# Designing an antibody Fv against a Fur family regulator

The target is a bacterial Fur family transcriptional regulator.

Target sequence: MAARKNATQPKLTDYQDRLRSAGLRSTSPRVAVLRELESATSPLSHADLVEALGEEGYDRVTIYRNLTDLTEAGLVVRADLGDHVWRFELKREEKAHQGTHPHFTCTDCGTVACLPSESVRLSSTKGAPKSVAARSVDIQLRGLCDQCG

Starting Fv, numbered sequentially along each chain: VH: DVQLQESGPSLVKPSQTLSLTCSVTGDLVASKVWSWIRKFPGNRLEYMGYVDNDGDAGYNPSLKSRISITRDTSKNQYYLDLNSVTTEDTATYYCANNSGGYWGQGTLVTVSA VL: DIVLTQSPATLSVTPGNSVSLSCRASQSVDFLLHWYQQKSHESPRLLIKYATKRLSGIPSRFRGRGRGTRFRLSINSVETEDFGMYFCQQVAGDLSTFGGGTKLEIK

All structures and binding outcomes here are computed, not measured.

## 1. VH Asp52Trp

VH Asp52, in CDR-H2, forms a salt bridge with target Arg65. With tryptophan in its place, computed binding is much weaker. No reliable pose emerges, but losing the charge pair while adding a very bulky ring is a plausible cause.

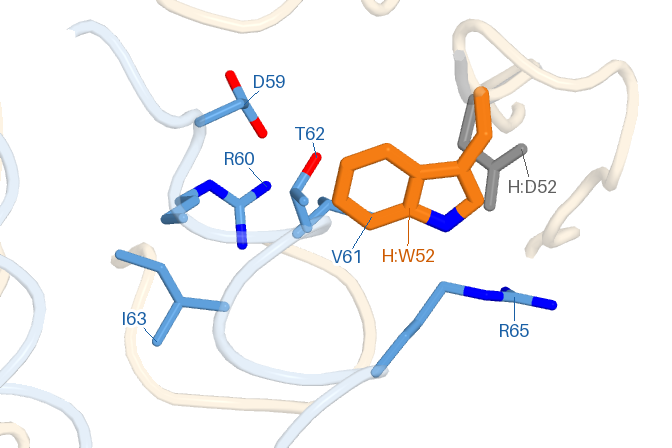
VH Asp52Trp laid onto the parent pose, with the old side chain gray, the new one orange and target residues, including Val61, Thr62 and Arg65, blue. In every panel, a dashed line is a polar contact in that particular model; only those that persist from model to model count as bonds in the text.

## 2. VL Leu32Gln

VL Leu32, in CDR-L1, rests against target Ala47 and Val50. In predicted binding, glutamine is a step backward from the parent sequence. Its contacts are uncertain, though a polar amide probably suits this nonpolar patch less well.

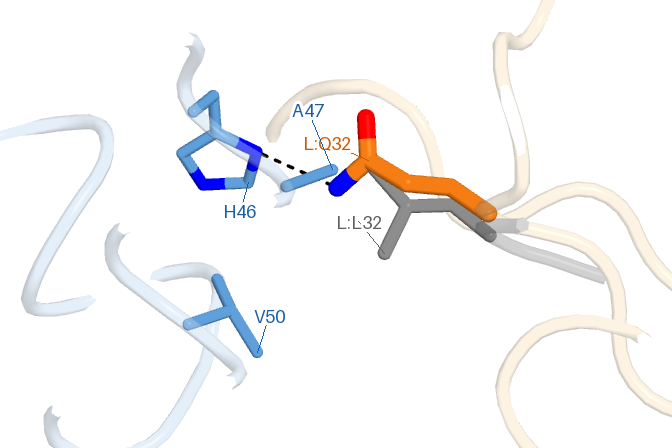
VL Leu32Gln beside target His46, Ala47 and Val50.

## 3. VH Tyr50Thr, VL Phe31Tyr and VL Gly93Asp

VH Tyr50 touches target Val61 and Arg65, hydrogen bonding to the latter. VL Phe31 lies against target Ala47 and Glu51, and VL Gly93 makes a backbone hydrogen bond to target Arg60.

Modelled binding is severely impaired in this design. With three replacements and no dependable pose, the blame cannot be assigned.

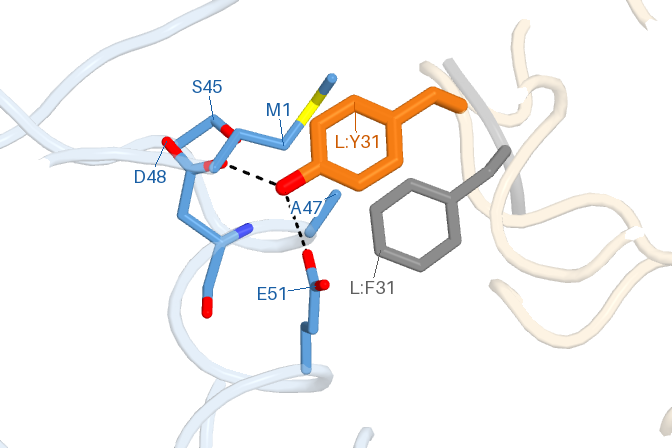
VL Phe31Tyr near target Ala47, Asp48 and Glu51.

## 4. VL Asp30Gly

VL Asp30, in CDR-L1, contacts target Ala47. When it becomes glycine, predicted affinity falls sharply. The complex cannot be modelled with confidence, but glycine removes the side chain and may also loosen the loop.

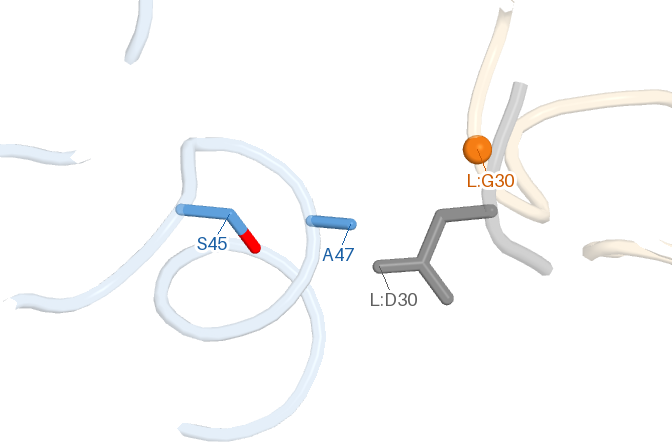
VL Asp30Gly beside target Ser45 and Ala47.

## 5. VL Leu32Tyr

Tyrosine now replaces the leucine that meets target Ala47 and Val50. The computation gives much weaker binding. There is no trustworthy pose to inspect, although the ring may be too large for this spot.

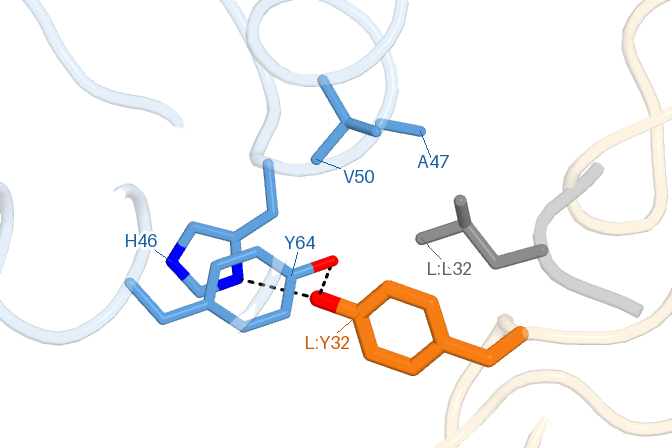
VL Leu32Tyr with target His46, Ala47, Val50 and Tyr64.

## 6. VL Asp94Tyr

VL Asp94, in CDR-L3, sits against target Val61 and Tyr64. Tyrosine is a predicted improvement in binding, and this design becomes the parent sequence.

VL Tyr94 keeps both contacts and adds a backbone hydrogen bond to target Arg60. Elsewhere, VL Lys53 gains a salt bridge to target Glu51, while VH Tyr50 lets go of target Arg65 and VL Val91 loses its backbone bond to target Arg60. An aromatic ring probably suits these largely nonpolar neighbours better than a carboxylate, which is costly to shield from water.

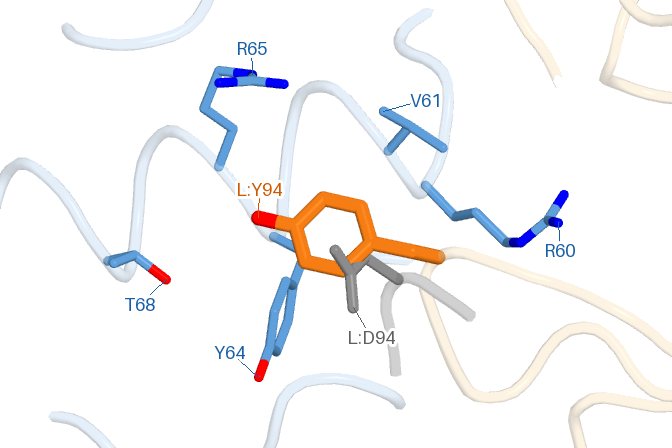
VL Asp94Tyr among target Arg60, Val61, Tyr64 and Arg65.

## 7. VL Tyr50Phe

VL Tyr50, in CDR-L2, leans on target Val50, and phenylalanine removes only its hydroxyl. The variant's predicted binding is impaired. The ring still meets the same valine, so the contacts do not explain the loss.

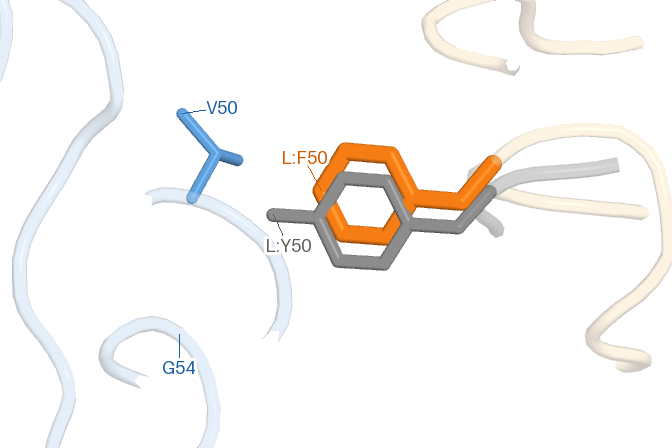
VL Tyr50Phe near target Val50 and Gly54.

## 8. VL Leu95Ile

VL Leu95, in CDR-L3, only grazes target Arg60. With isoleucine, expected affinity climbs, and the replacement joins the parent sequence.

Isoleucine's contact is just as marginal, but VH Asp56 now touches target Arg65. The benefit may be indirect, perhaps through the shape of the loop.

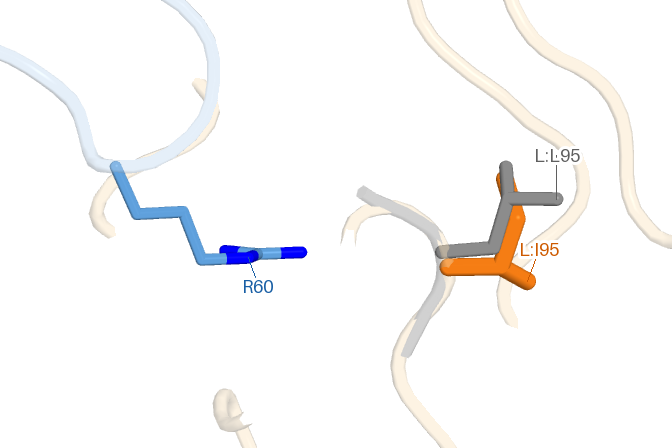
VL Leu95Ile beside target Arg60.

## 9. VH Asp52Tyr, VL Phe31Lys and VL Ala92Val

In the parent sequence, VH Asp52 pairs with target Arg65, VL Phe31 touches target Ala47 and Glu51, and VL Ala92 makes a backbone hydrogen bond to target Tyr64. Computed binding is essentially unaltered by the replacements, and none is kept.

VH Tyr52 trades the salt bridge for packing against target Val61, Thr62 and Arg65. VL Lys31 forms a salt bridge with target Glu51, while VL Val92 scarcely reaches target Tyr64. VH Ser99 gains a backbone bond to target Asp59, and VH Asn53 loses its bond to target Thr62. Gains and losses may cancel.

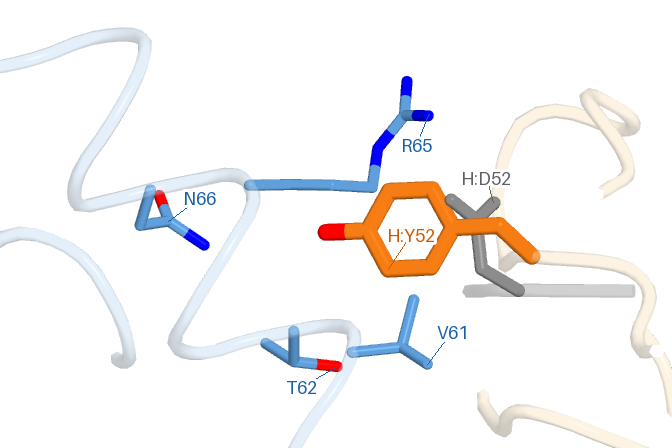
VH Asp52Tyr with target Val61, Thr62, Arg65 and Asn66.

## 10. VH Ser99Gln, VL Phe31Lys and VL Tyr50Phe

VH Ser99, in CDR-H3, brushes target Asp59. VL Phe31 contacts target Ala47 and Glu51, and VL Tyr50 contacts target Val50. In predicted binding, the combination improves on the parent sequence, and all three replacements are carried forward.

VH Gln99 hydrogen bonds to the backbone of target Gly54 and Tyr58, and meets target Asp59 through packing and a backbone bond. VL Lys31 forms a salt bridge with target Glu51, and VL Phe50 spans target Val50 and Glu51, although VH Asp56 loses its packing against target Arg65. Glutamine's reach and lysine's complementary charge plausibly help, but no contribution is isolated, and VL Tyr50Phe alone was unfavorable earlier.

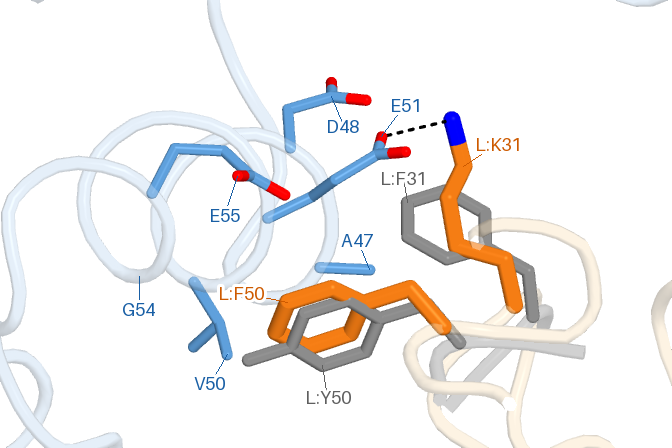
VL Tyr50Phe and VL Phe31Lys near target Ala47, Val50, Glu51 and Glu55.

## 11. VL Leu32Phe

VL Leu32 still lies on target Ala47 and Val50. The phenylalanine variant is strongly impaired in modelled binding.

The ring keeps both contacts and adds target His46, but VL Asp30 leaves target Ala47, and framework residue VL Lys49 loses a salt bridge to target Glu55. As with tyrosine, the extra bulk probably fits poorly.

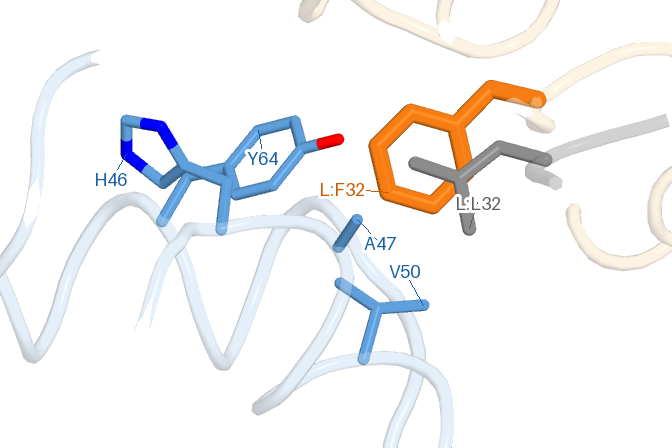
VL Leu32Phe among target His46, Ala47, Val50 and Tyr64.

## 12. VH Val33Pro, VL Val91Leu and VL Tyr94Glu

VH Val33, in CDR-H1, touches target Asp59 and Val61, and VL Val91 touches target Arg60. VL Tyr94 bonds to that arginine through the backbone and covers target Val61, Tyr64 and Arg65. With these replacements, predicted affinity drops steeply.

Proline and leucine keep their predecessors' partners. VL Glu94 gains a salt bridge to target Arg65 but loses target Val61. VH Tyr50 and VH Ala57 also gain bonds to target Arg65, while VL Lys49 and VL Phe50 part from target Glu55 and Glu51, respectively. The new polar contacts apparently fail to compensate, though no single replacement can be blamed.

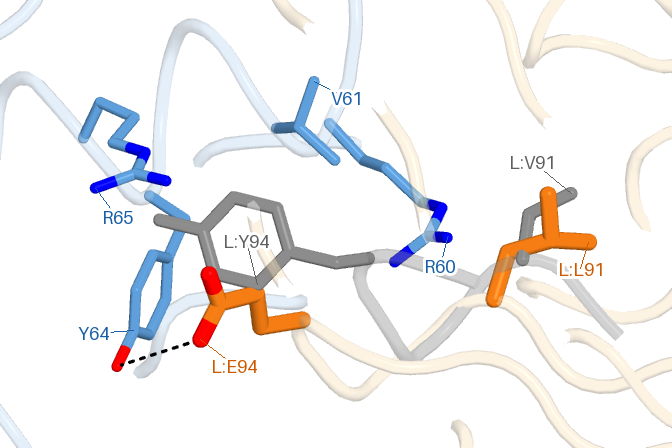
VL Tyr94Glu and VL Val91Leu with target Arg60, Val61, Tyr64 and Arg65.

## 13. VL Tyr94Asp

The original aspartate replaces the ring lying across target Val61, Tyr64 and Arg65. Weaker binding is computed. Only the backbone bond to target Arg60 remains, supporting the idea that tyrosine's value lies in its packing.

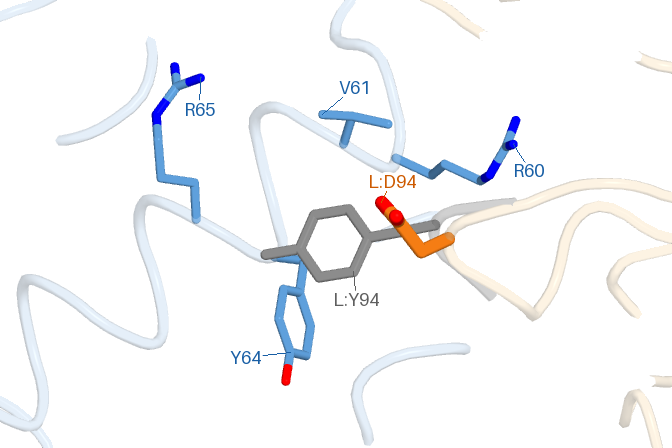
VL Tyr94Asp near target Arg60, Val61, Tyr64 and Arg65.

## 14. VL Ser96Asn

VL Ser96, in CDR-L3, makes glancing contact with target Arg60. Asparagine sets predicted binding back relative to the parent sequence.

It hydrogen bonds to that arginine, and VL Val91 exchanges its packing there for a backbone bond. However, VL Tyr94 comes off target Val61 and Tyr64, which may cost more than the bonds return.

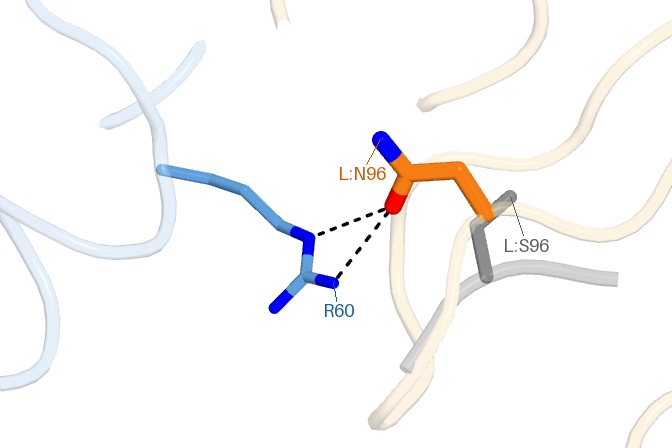
VL Ser96Asn beside target Arg60.

## 15. VH Asp52Lys

This replacement reverses the charge of the aspartate paired with target Arg65. Binding is predicted to be greatly impaired.

Lysine pairs with target Asp59 instead, and the pose shifts. VH Val33 and VH Tyr50 lose their packing, and although VL Lys31 gains contacts, VL Arg67 approaches the like-charged target Arg87. Repulsion from target Arg65 may drive the rearrangement.

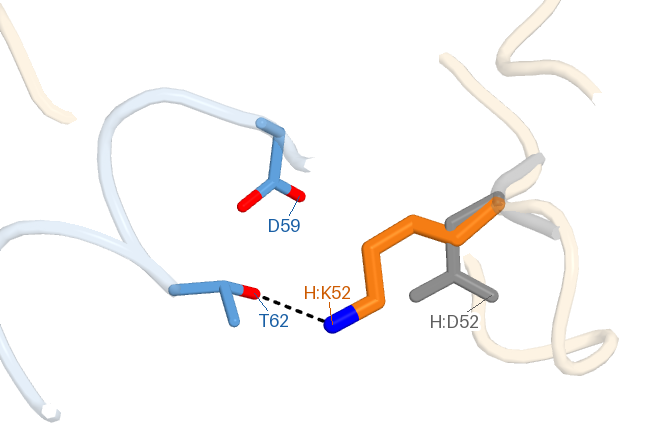
VH Asp52Lys near target Asp59 and Thr62, with the parent binder laid onto the new pose.

## 16. VH Asn53His

VH Asn53, in CDR-H2, hydrogen bonds to target Thr62. With histidine, expected affinity is roughly preserved, and the parent sequence stands. The ring keeps the bond and adds packing against the threonine, apparently to little benefit.

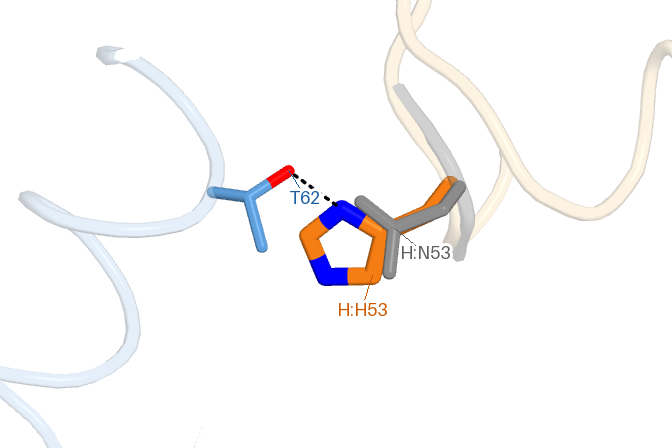
VH Asn53His beside target Thr62.

## 17. VL Val91Trp

VL Val91, in CDR-L3, rests against target Arg60. Computed binding with tryptophan is far weaker. It keeps that contact and adds a backbone bond, but VL Tyr94 loses target Val61, suggesting that the large ring disturbs nearby packing.

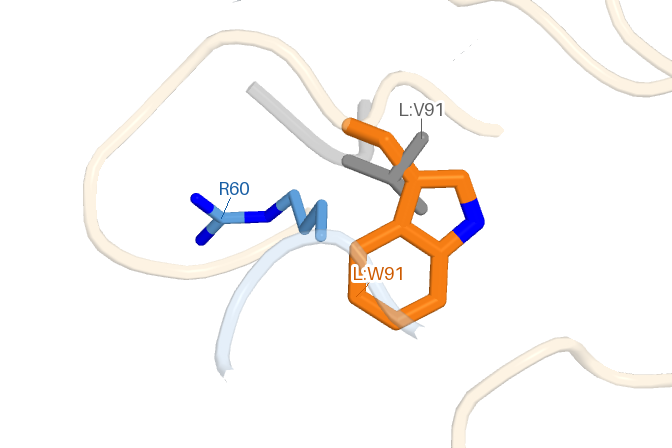
VL Val91Trp beside target Arg60.

## What the predictions favor

The best sequence is design 10, which carries VH Ser99Gln with VL Phe31Lys, Tyr50Phe, Asp94Tyr and Leu95Ile. Its interface is confidently modelled, and its predicted binding is far better than the starting Fv's.

Final sequence: VH: DVQLQESGPSLVKPSQTLSLTCSVTGDLVASKVWSWIRKFPGNRLEYMGYVDNDGDAGYNPSLKSRISITRDTSKNQYYLDLNSVTTEDTATYYCANNQGGYWGQGTLVTVSA VL: DIVLTQSPATLSVTPGNSVSLSCRASQSVDKLLHWYQQKSHESPRLLIKFATKRLSGIPSRFRGRGRGTRFRLSINSVETEDFGMYFCQQVAGYISTFGGGTKLEIK

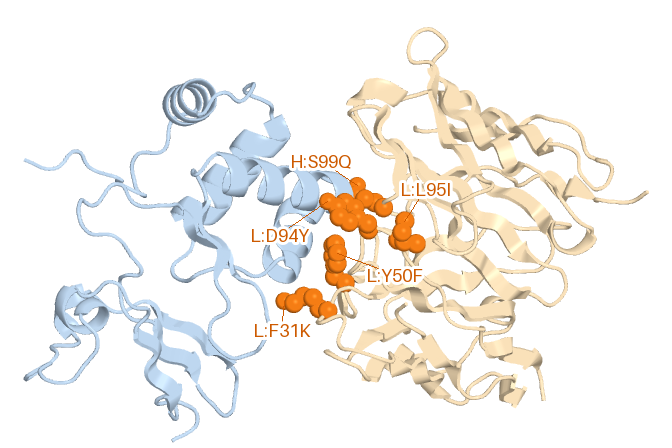
The final complex, with the target pale blue, the binder pale orange and side chains that differ from the start as orange spheres.

The predictions favor an aromatic ring at VL 94, covering target Val61, Tyr64 and Arg65, and a medium-sized aliphatic side chain at VL 32, against target Ala47 and Val50. VH Val33, VH Tyr50 and VL Val91 supply further packing, and isoleucine is preferred to leucine at VL 95.

Around this packing, the favored design matches charges: VH Asp52 and Asp56 face target Arg65, while VL Lys31, Lys49 and Lys53 face the acidic patch of target Glu51 and Glu55. The amides of VH Asn98 and Gln99 bond along the target stretch from Gly54 to Asp59, and either asparagine or histidine at VH 53 serves target Thr62.

The predictions discourage aromatic rings or glutamine at VL 32, glycine at VL 30, tryptophan at VL 91, aspartate at VL 94, and lysine or tryptophan at VH 52. They also argue against gaining hydrogen bonds at the expense of VL Tyr94's packing.